Tuning a minibinder against a Roadblock/LAMTOR2 domain protein

The target is a Roadblock/LAMTOR2 domain-containing protein from Comamonadaceae.

Target sequence: MPDIQDILDQITECPGSAGAVLATADGLLMASAGALHGDVAAAAAASLTQAGQEALAALGQRPWVEQLIWSDTQVWYLTQLHGTHVLLLVCDDHSHAGALRWTARRMALQLEPTLLQL

Starting minibinder, 84 residues: SSEIKELLRSWYENNKDFMLKQLEKYAETVDEILEVVADYLVFMSREEAKSIISEFKEEYLEEDEDLSPEEIVKKAFEYVEESQ

Modelled complex:
């Protein structure tokens, strides 16, 4: 079985990455890699998850699938995984948003068998 | 529009070297290569990107055509550009 930590450590292959967090949708940190403050990033991922769900529901829309957020200095990629888990990846270089999304998809595919067993 | 096309060309040029390095390490099939292209099209949802790329594959890639990963990626981006 693949180790969750080994999967998240693949963030180091993404140029400019700041880190990755696997968390529950209510903000409990499961694993983190890189320079992110894990508990803080997990809480941020949960806040984005709930805010996105509430905003779309208020407009009668289907649930969100992914979020891509551009700040002054970073790009954030958030996606939902099986059940109530979320995966957040952060990069300090806007030009690598594509690599960030690709890395997240690879991680999600690798994590899914383990998360299905929980 | 011509503005969207220029953004796509710039995006491709800025990302191609890293994308090709990852393809060399991780992608063995045309489908795997095209999944990478779809993920890099951050201007649209991944589902929308996969739909456009699937259309490209069905219409423009012959099963017996011997294209390098770089050629496949370039053609896929050109197809996406023309569909905008």
């Amino acid at each position: 079985m693949p180790d969750i930590q080994d999967i998240l450590d693949q963030i180091t292959e993404c140029p400019g990455s700041a880190g990755a967090v696997l968390a529950t949708a209510d903000g409990l940190l499961m694993a983190s890699a890189g320079a992110l403050h894990g508990d803080v990033a997990a809480a941020a991922a949960a806040s984005l998850t709930q805010a996105g769900q509430e905003a779309l529901a208020a407009l009668g829309q289907r649930p969100w699938v992914e979020q891509l957020i551009w700040s002054d200095t970073q790009v954030w990629y958030l996606t939902q995984l099986h059940g109530t888990h979320v995966l957040l990846l952060v990069c300090d270089d806007h030009s690598h948003a594509g690599a960030l999304r690709w890395t997240a998809r690879r991680m999600a595919l690798q994590l899914e068998p383990t998360l299905l067993q929980l | 529009s011509s503005e969207i096309k220029e953004l796509l060309r710039s995006w491709y040029e800025n990302n191609k070297d890293f994308m090709l390095k990852q393809l060399e390490k991780y992608a063995e099939t045309v489908d795997e290569i095209l999944e990478v292209v779809a993920d890099y099209l951050v201007f649209m949802s991944r589902e929308e990107a996969k739909s456009i790329i699937s259309e490209f594959k069905e219409e423009y890639l012959e099963e017996d055509e011997d294209l390098s990963p770089e050629e496949i990626v370039k053609k896929a981006f050109e197809y996406v550009e023309e569909s905008q």

All structures and binding outcomes here are computational predictions, and none has been measured in an assay.

The first mutant is p.Phe18Val + p.Val42Leu, in the binder's first helix and the loop after its second. Neither old residue has assignable contacts, because the starting design, our initial reference, has no reliable placement on the target. The mutant scores below it. It cannot be placed either, so no contacts explain the drop.

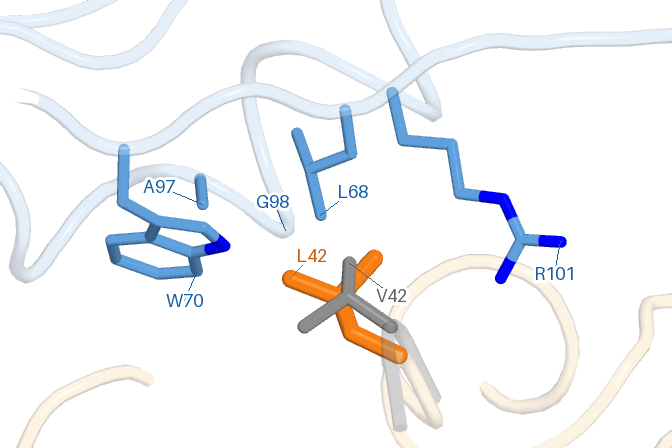
The p.Val42Leu replacement, old side chain in gray and new in orange, with target Leu68, Trp70, Ala97 and Arg101 in blue. Each close-up shows one of several predicted models, with close polar atoms joined by dashes; the text follows the consensus of the predictions, so the two can differ.

Next, p.Val42Leu + p.Ser45Pro alters two loop residues of the starting design, again with no known partners. The pair is predicted to be harmful. The binding mode stays uncertain, and although both mutants so far contain Leu42, neither isolates its effect.

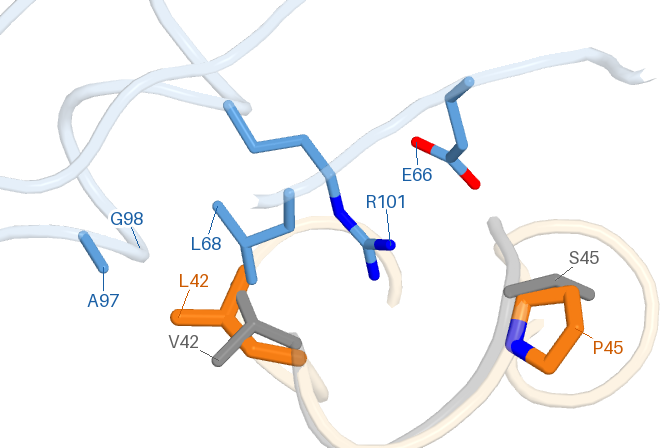
The p.Val42Leu + p.Ser45Pro replacements with target Glu66, Leu68, Ala97 and Arg101.

The replacement p.Asp39Thr removes a second-helix carboxylate whose contacts are likewise undefined. This mutant scores far above the start and becomes the reference. The binder now docks convincingly, with Thr39 resting against target Arg101 and Trp102 and hydrogen bonding to Arg101 through its backbone. Threonine is neutral and carries a methyl group, so it is probably easier to bury beside an indole ring than a strongly hydrated aspartate, even with arginine nearby.

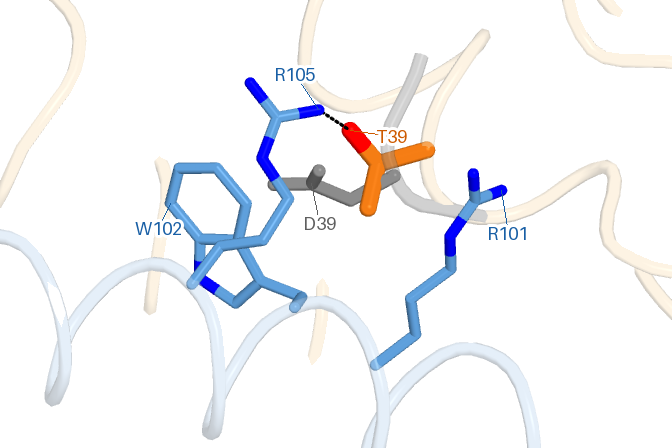
The p.Asp39Thr replacement with target Arg101, Trp102 and Arg105.

On that background, p.Trp11Gln + p.Phe18Tyr changes two first-helix aromatics. Trp11 lies against target Ser95 and Ala97, while Phe18 covers target Glu13, Cys14, Pro15 and Ala99. The pair is predicted to be very helpful, and both replacements join the reference. Gln11 hydrogen bonds to the backbone of target Gly98, and Tyr18 keeps the ring contacts while adding a hydrogen bond to target Thr103. Binder Asn14 and Asn15 also gain bonds to target Ser95 and His96, respectively. Better pairing of polar groups is a likely reason, though the credit cannot be divided between the replacements.

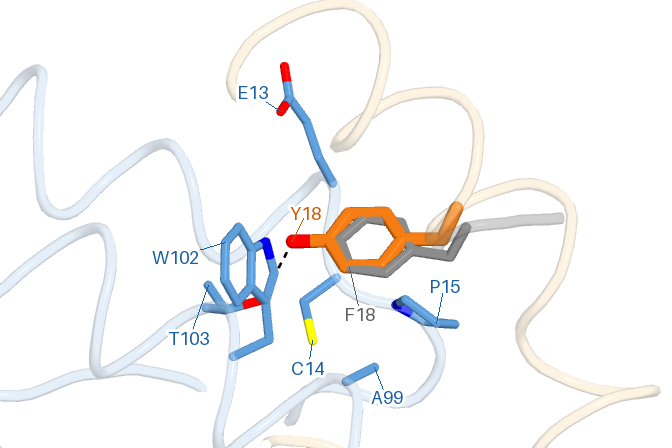
The p.Phe18Tyr replacement with target Glu13, Cys14, Pro15, Ala99 and Thr103.

In p.Tyr40Glu + p.Val42Ile, the old tyrosine sits on target Gly98, Ala99 and Trp102, and the valine nestles among target Leu68, Trp70, Ala97 and Arg101. The result scores far below the reference. No dependable complex is predicted. Putting a charge on a largely nonpolar patch could be responsible, as could crowding by the larger isoleucine.

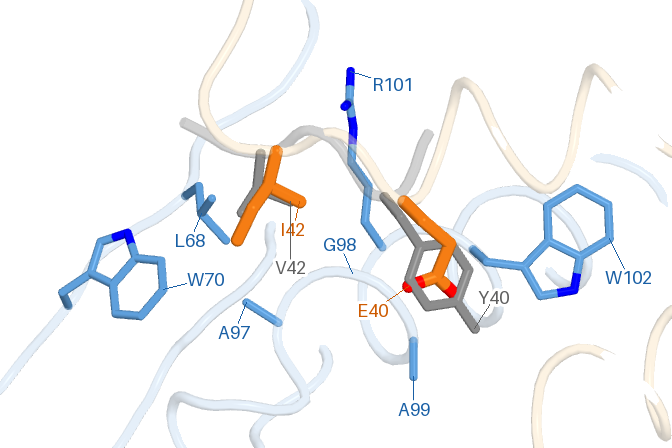
The p.Tyr40Glu + p.Val42Ile replacements with target Leu68, Trp70, Gly98, Ala99 and Trp102.

With p.Tyr40Phe, the ring over target Gly98, Ala99 and Trp102 loses only its hydroxyl. This is predicted to be very harmful. Phe40 touches the same residues, while binder Asn15 stops leaning on target His96 and binder Gln11 gains a bond to the backbone of target Ser95. These shifts do not readily explain so large a drop, but the comparison suggests that the hydroxyl matters.

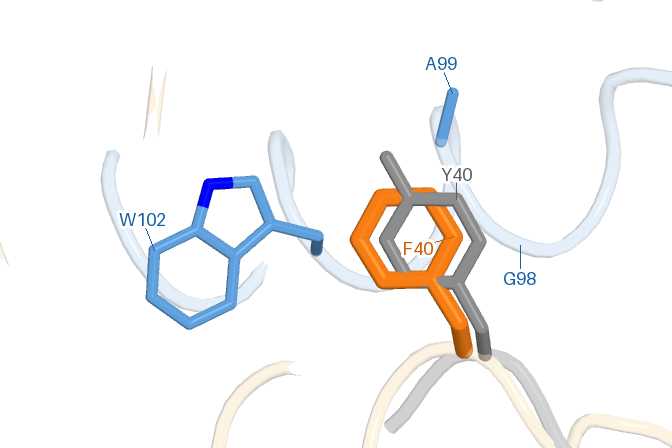
The p.Tyr40Phe replacement with target Gly98, Ala99 and Trp102.

Back on the first helix, p.Tyr26Arg replaces a ring that lies against target Trp102 and Arg106 and hydrogen bonds to target Gln110. The mutant scores far below the reference. Of those partners, Arg26 keeps only Arg106, bringing two positive charges together. Hydrogen bonds from binder Gln22 to target Trp102 and binder Thr39 to target Arg105 also disappear. Repulsion probably compounds the loss of the tyrosine's contacts.

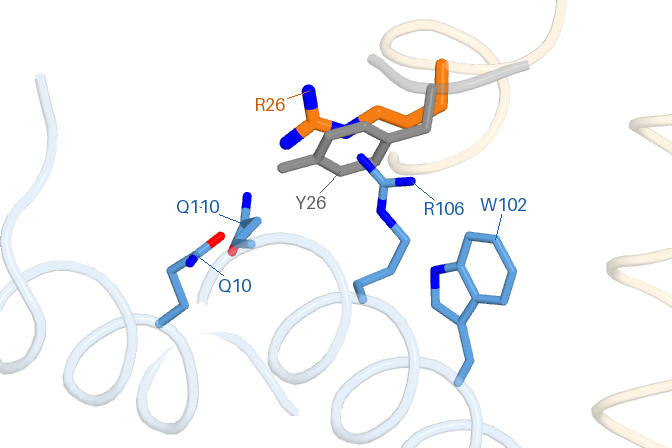
The p.Tyr26Arg replacement with target Gln10, Trp102, Arg106 and Gln110.

The mutant p.Lys25Glu + p.Tyr40Lys changes a lysine that forms a salt bridge with target Glu13, along with the tyrosine covering target Gly98, Ala99 and Trp102. The combination is predicted to be very harmful. The binder no longer has a settled position. Plausibly Glu25 repels its predecessor's partner, while Lys40 gives up ring packing and brings positive charge near target Arg101.

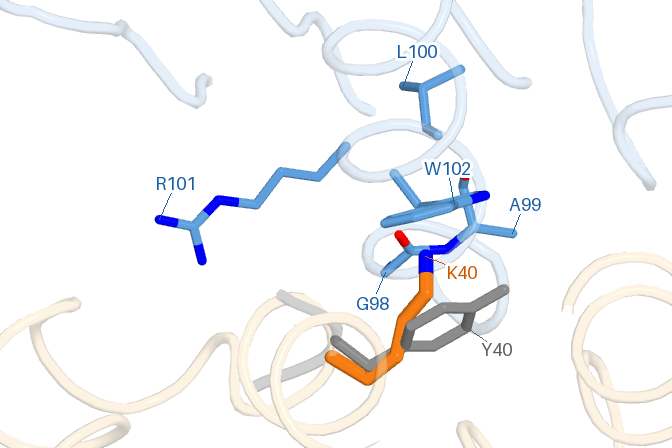
The p.Tyr40Lys replacement laid onto the reference pose, with target Gly98, Ala99, Arg101 and Trp102.

In p.Lys21Asn + p.Gln22Phe, the lysine only grazes target Glu13, whereas the glutamine both touches and hydrogen bonds to target Trp102. This mutant scores far below the reference. Asn21 has no lasting contact, and Phe22 meets target Trp102 and Arg106 without the hydrogen bond. Among other shifts, binder Lys25 loses its salt bridge and binder Tyr26 comes off target Trp102. The added ring may be displacing a useful neighbor, although its effect is not isolated.

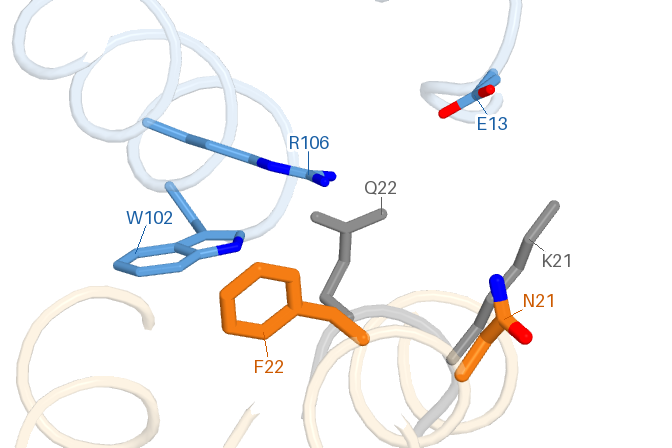
The p.Lys21Asn + p.Gln22Phe replacements with target Glu13, Trp102 and Arg106.

Next comes p.Tyr40Asn + p.Arg46Phe. Tyr40 covers target Gly98, Ala99 and Trp102, and Arg46, on the binder's third helix, sits near the similarly charged target Arg105. The prediction is that this pair is very harmful. Phe46 rests on target Arg105 and bonds through its backbone to target Glu66, but Asn40 reaches only target Gly98, and binder Thr39 loses its bond to target Arg105. Removing a repulsion and gaining some contacts elsewhere apparently cannot make up for these losses.

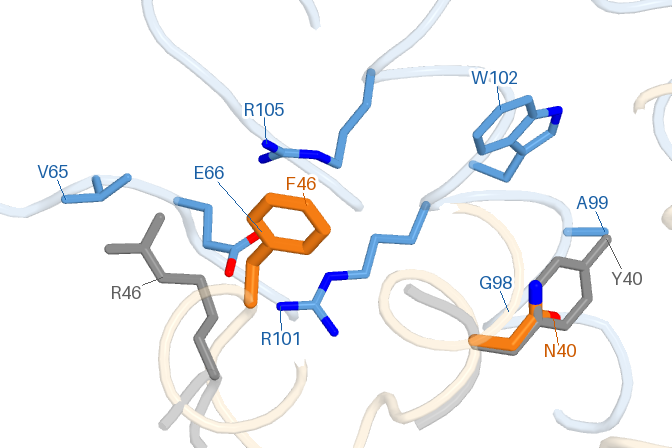
The p.Tyr40Asn + p.Arg46Phe replacements with target Glu66, Gly98, Trp102 and Arg105.

The pair p.Ser10Ala + p.Gln11Val makes two first-helix positions nonpolar. Ser10 brushes target Ser95, and Gln11 bonds to the backbone of target Gly98. The mutant scores below the reference. Neither new residue holds a contact with the target, and the likeliest cost is the glutamine's hydrogen bond, which a valine side chain cannot make.

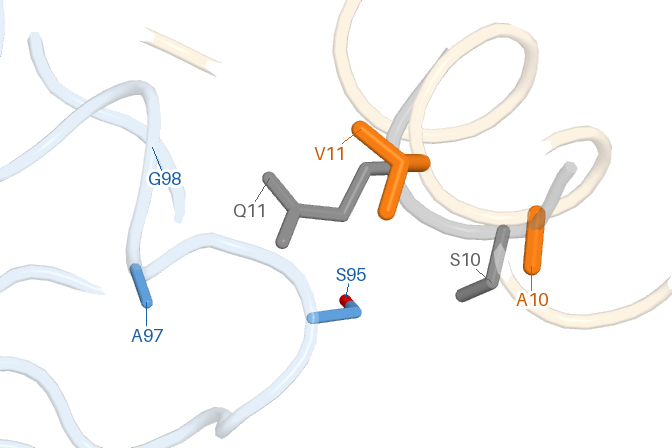
The p.Ser10Ala + p.Gln11Val replacements with target Ser95, Ala97 and Gly98.

With p.Tyr18Gly, the side chain being replaced spans target Glu13, Cys14, Pro15 and Ala99 and bonds to target Thr103. The change is predicted to be very harmful. Gly18 makes no persistent contact, and binder Gln11, Asn14 and Asn15 each lose an interaction, though binder Gln22 and Tyr26 find new hydrogen bonds. The ring probably anchors this stretch, and glycine may also loosen the helix.

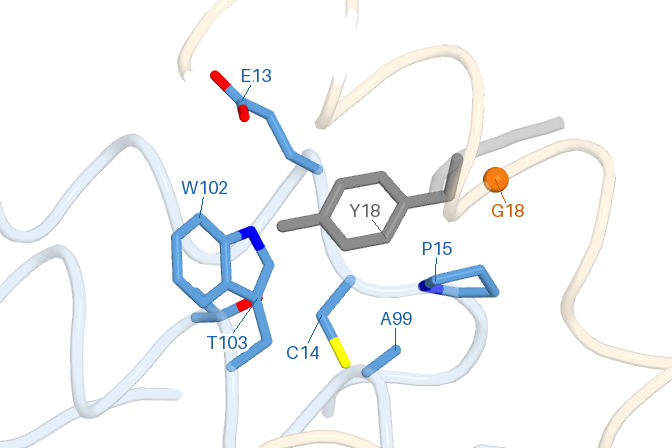
The p.Tyr18Gly replacement with target Glu13, Cys14, Pro15, Ala99 and Thr103.

The replacement p.Tyr26Ile returns to the tyrosine that contacts target Trp102 and Arg106 and bonds to target Gln110. It scores far below the reference. Ile26 retains both packing partners but not the hydrogen bond, and binder Gln22 loses its bond to target Trp102. Taken with the arginine result, this suggests that the site needs tyrosine's flat ring and polar tip, beyond simple bulk.

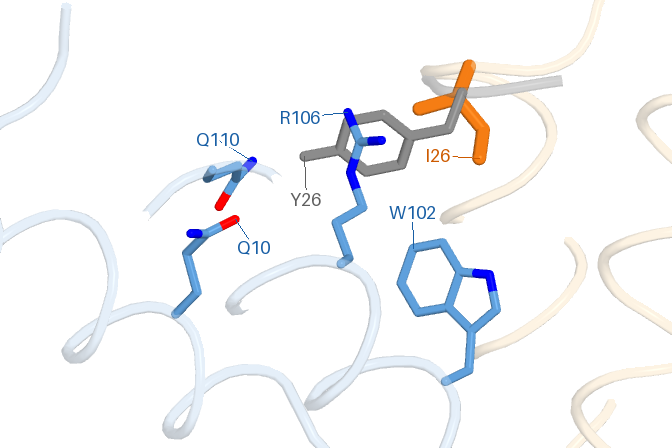
The p.Tyr26Ile replacement with target Gln10, Trp102, Arg106 and Gln110.

In p.Leu7Phe + p.Gln22Glu, the leucine has no regular target partner, while the glutamine touches and hydrogen bonds to target Trp102. The mutant scores above the reference and takes its place. Phe7 reaches target Trp70, and Glu22 keeps the glutamine's interactions while adding a salt bridge to target Arg106, despite lying near the negative target Glu13. Binder Glu35 also settles against target Arg105. The aromatic contact, the new charge pair or both could account for the gain.

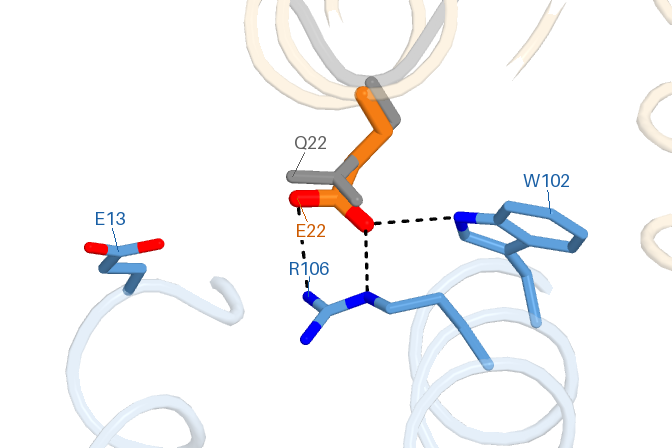
The p.Gln22Glu replacement with target Glu13, Trp102 and Arg106.

From this new reference, p.Asn14Pro + p.Tyr18Asp replaces the asparagine bonded to target Ser95 and the tyrosine reaching from target Pro15 to Thr103. Together they are predicted to be very harmful. The docking becomes unreliable. Proline tends to disrupt helices, and aspartate would put a negative charge near target Glu13 in place of a ring, so either could be the cause.

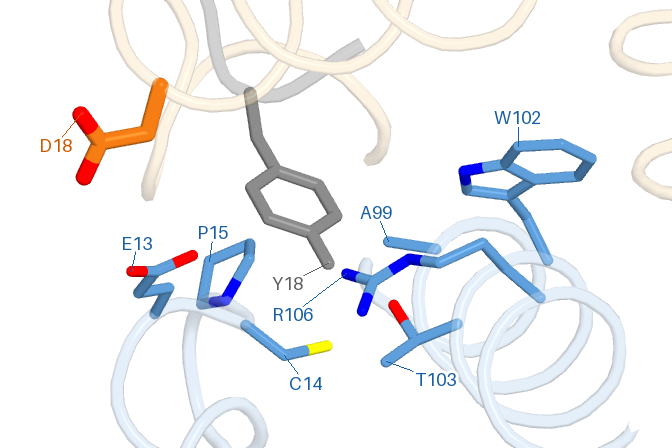
The p.Tyr18Asp replacement laid onto the reference pose, with target Glu13, Pro15, Ala99 and Thr103.

Both positions in p.Glu22Tyr + p.Val36Phe contact target Trp102, and Glu22 also pairs with target Arg106. This mutant scores far below the reference. No trustworthy binding mode remains. Two extra rings may overcrowd the space around the tryptophan, and tyrosine cannot preserve the salt bridge.

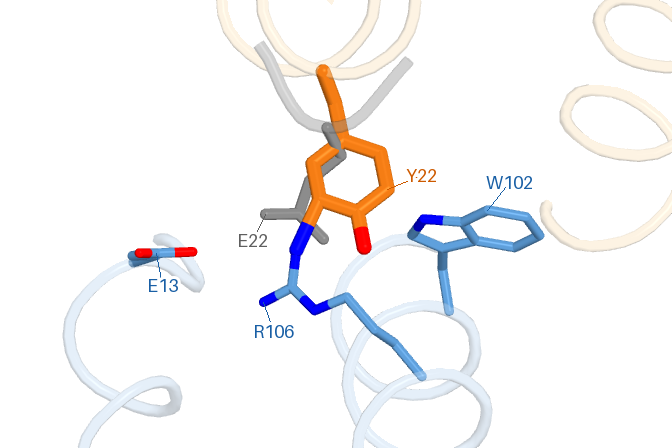
The p.Glu22Tyr replacement with target Glu13, Trp102 and Arg106.

On the second helix, p.Glu35Gln neutralizes a residue that lies along target Arg105 and forms a salt bridge with it. The replacement is predicted to be harmless, scoring about level with the reference, which keeps Glu35. Gln35 makes only glancing contact with the arginine. The bridge seems to contribute little, perhaps because water competes well for both charges.

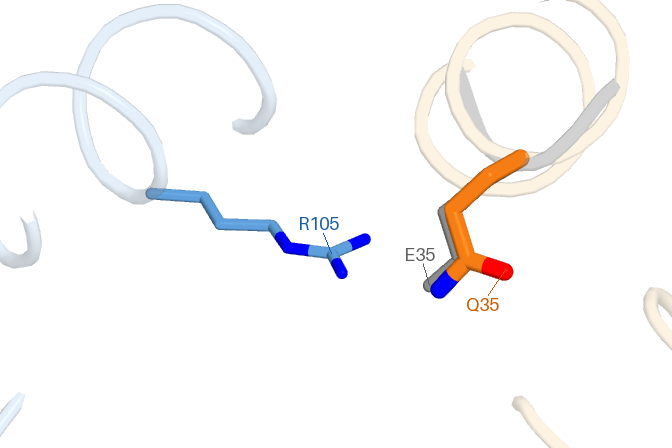
The p.Glu35Gln replacement with target Arg105.

The replacement p.Glu22Arg reverses the charge of the residue that bonds to target Trp102 and Arg106 and lies near target Glu13. It scores far below the reference. The binder can no longer be placed with confidence. Although arginine might have paired with target Glu13, repulsion from target Arg106 and the longer side chain probably matter more.

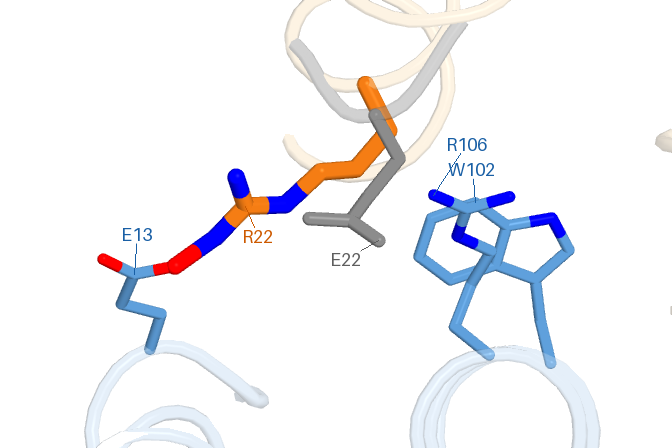
The p.Glu22Arg replacement with target Glu13, Trp102 and Arg106.

The mutant p.Tyr18Leu + p.Tyr26Asp exchanges two tyrosines, the first covering the patch around target Pro15 and bonding to Thr103, the second touching target Trp102 and Arg106 and bonding to Gln110. It is predicted to be very harmful. No well-defined complex emerges. As the single replacements at these sites suggest, shorter side chains probably cannot supply both the packing and the distant hydrogen bonds.

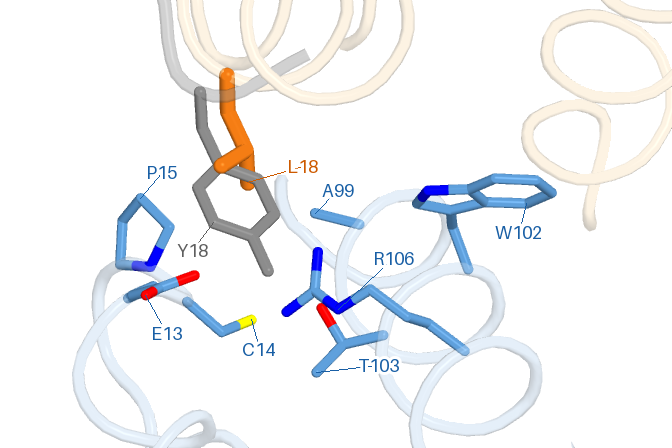
The p.Tyr18Leu replacement with target Glu13, Cys14, Pro15, Ala99 and Thr103.

The best design overall is p.Leu7Phe + p.Trp11Gln + p.Phe18Tyr + p.Gln22Glu + p.Asp39Thr. It scores far above the start and has a confidently predicted interface.

Final sequence: SSEIKEFLRSQYENNKDYMLKELEKYAETVDEILEVVATYLVFMSREEAKSIISEFKEEYLEEDEDLSPEEIVKKAFEYVEESQ

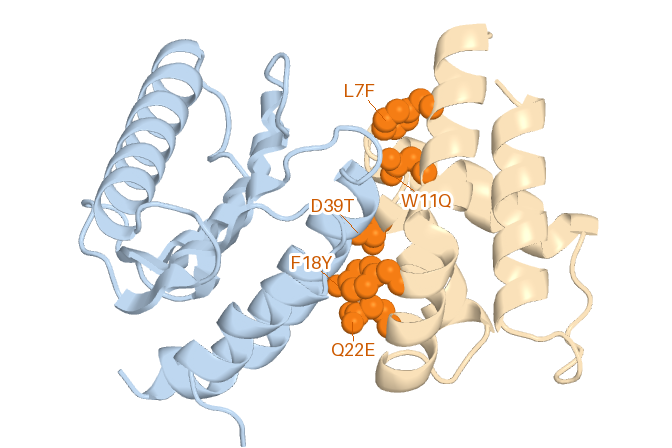
The whole final complex, with the target in pale blue, the binder in pale orange and the side chains that differ from the start as orange spheres.

The predictions favor a binder that surrounds target Trp102, here using Glu22, Tyr26, Val36, Thr39 and Tyr40. At binder position 39 they prefer neutral threonine to aspartate, the only gain traced to a single replacement. They favor tyrosine at binder positions 18, 26 and 40. The first two combine ring packing with hydrogen bonds to target Thr103 and Gln110, and at the third even phenylalanine falls well short.

Around that center, the favored design offers the amides of Gln11, Asn14 and Asn15 to the target's Ser95 to Gly98 stretch, and nonpolar Phe7 and Val42 to target Trp70. Binder Glu22 pairs with target Arg106 and binder Lys25 with target Glu13, while the charge at binder position 35 appears dispensable.

For predicted binding, avoid replacing the three tyrosines or putting arginine at binder position 22 or 26, next to target Arg106. With less certainty, since these replacements come in pairs, also avoid large rings at 22 and 36, a nonpolar side chain at 11 and proline at 14.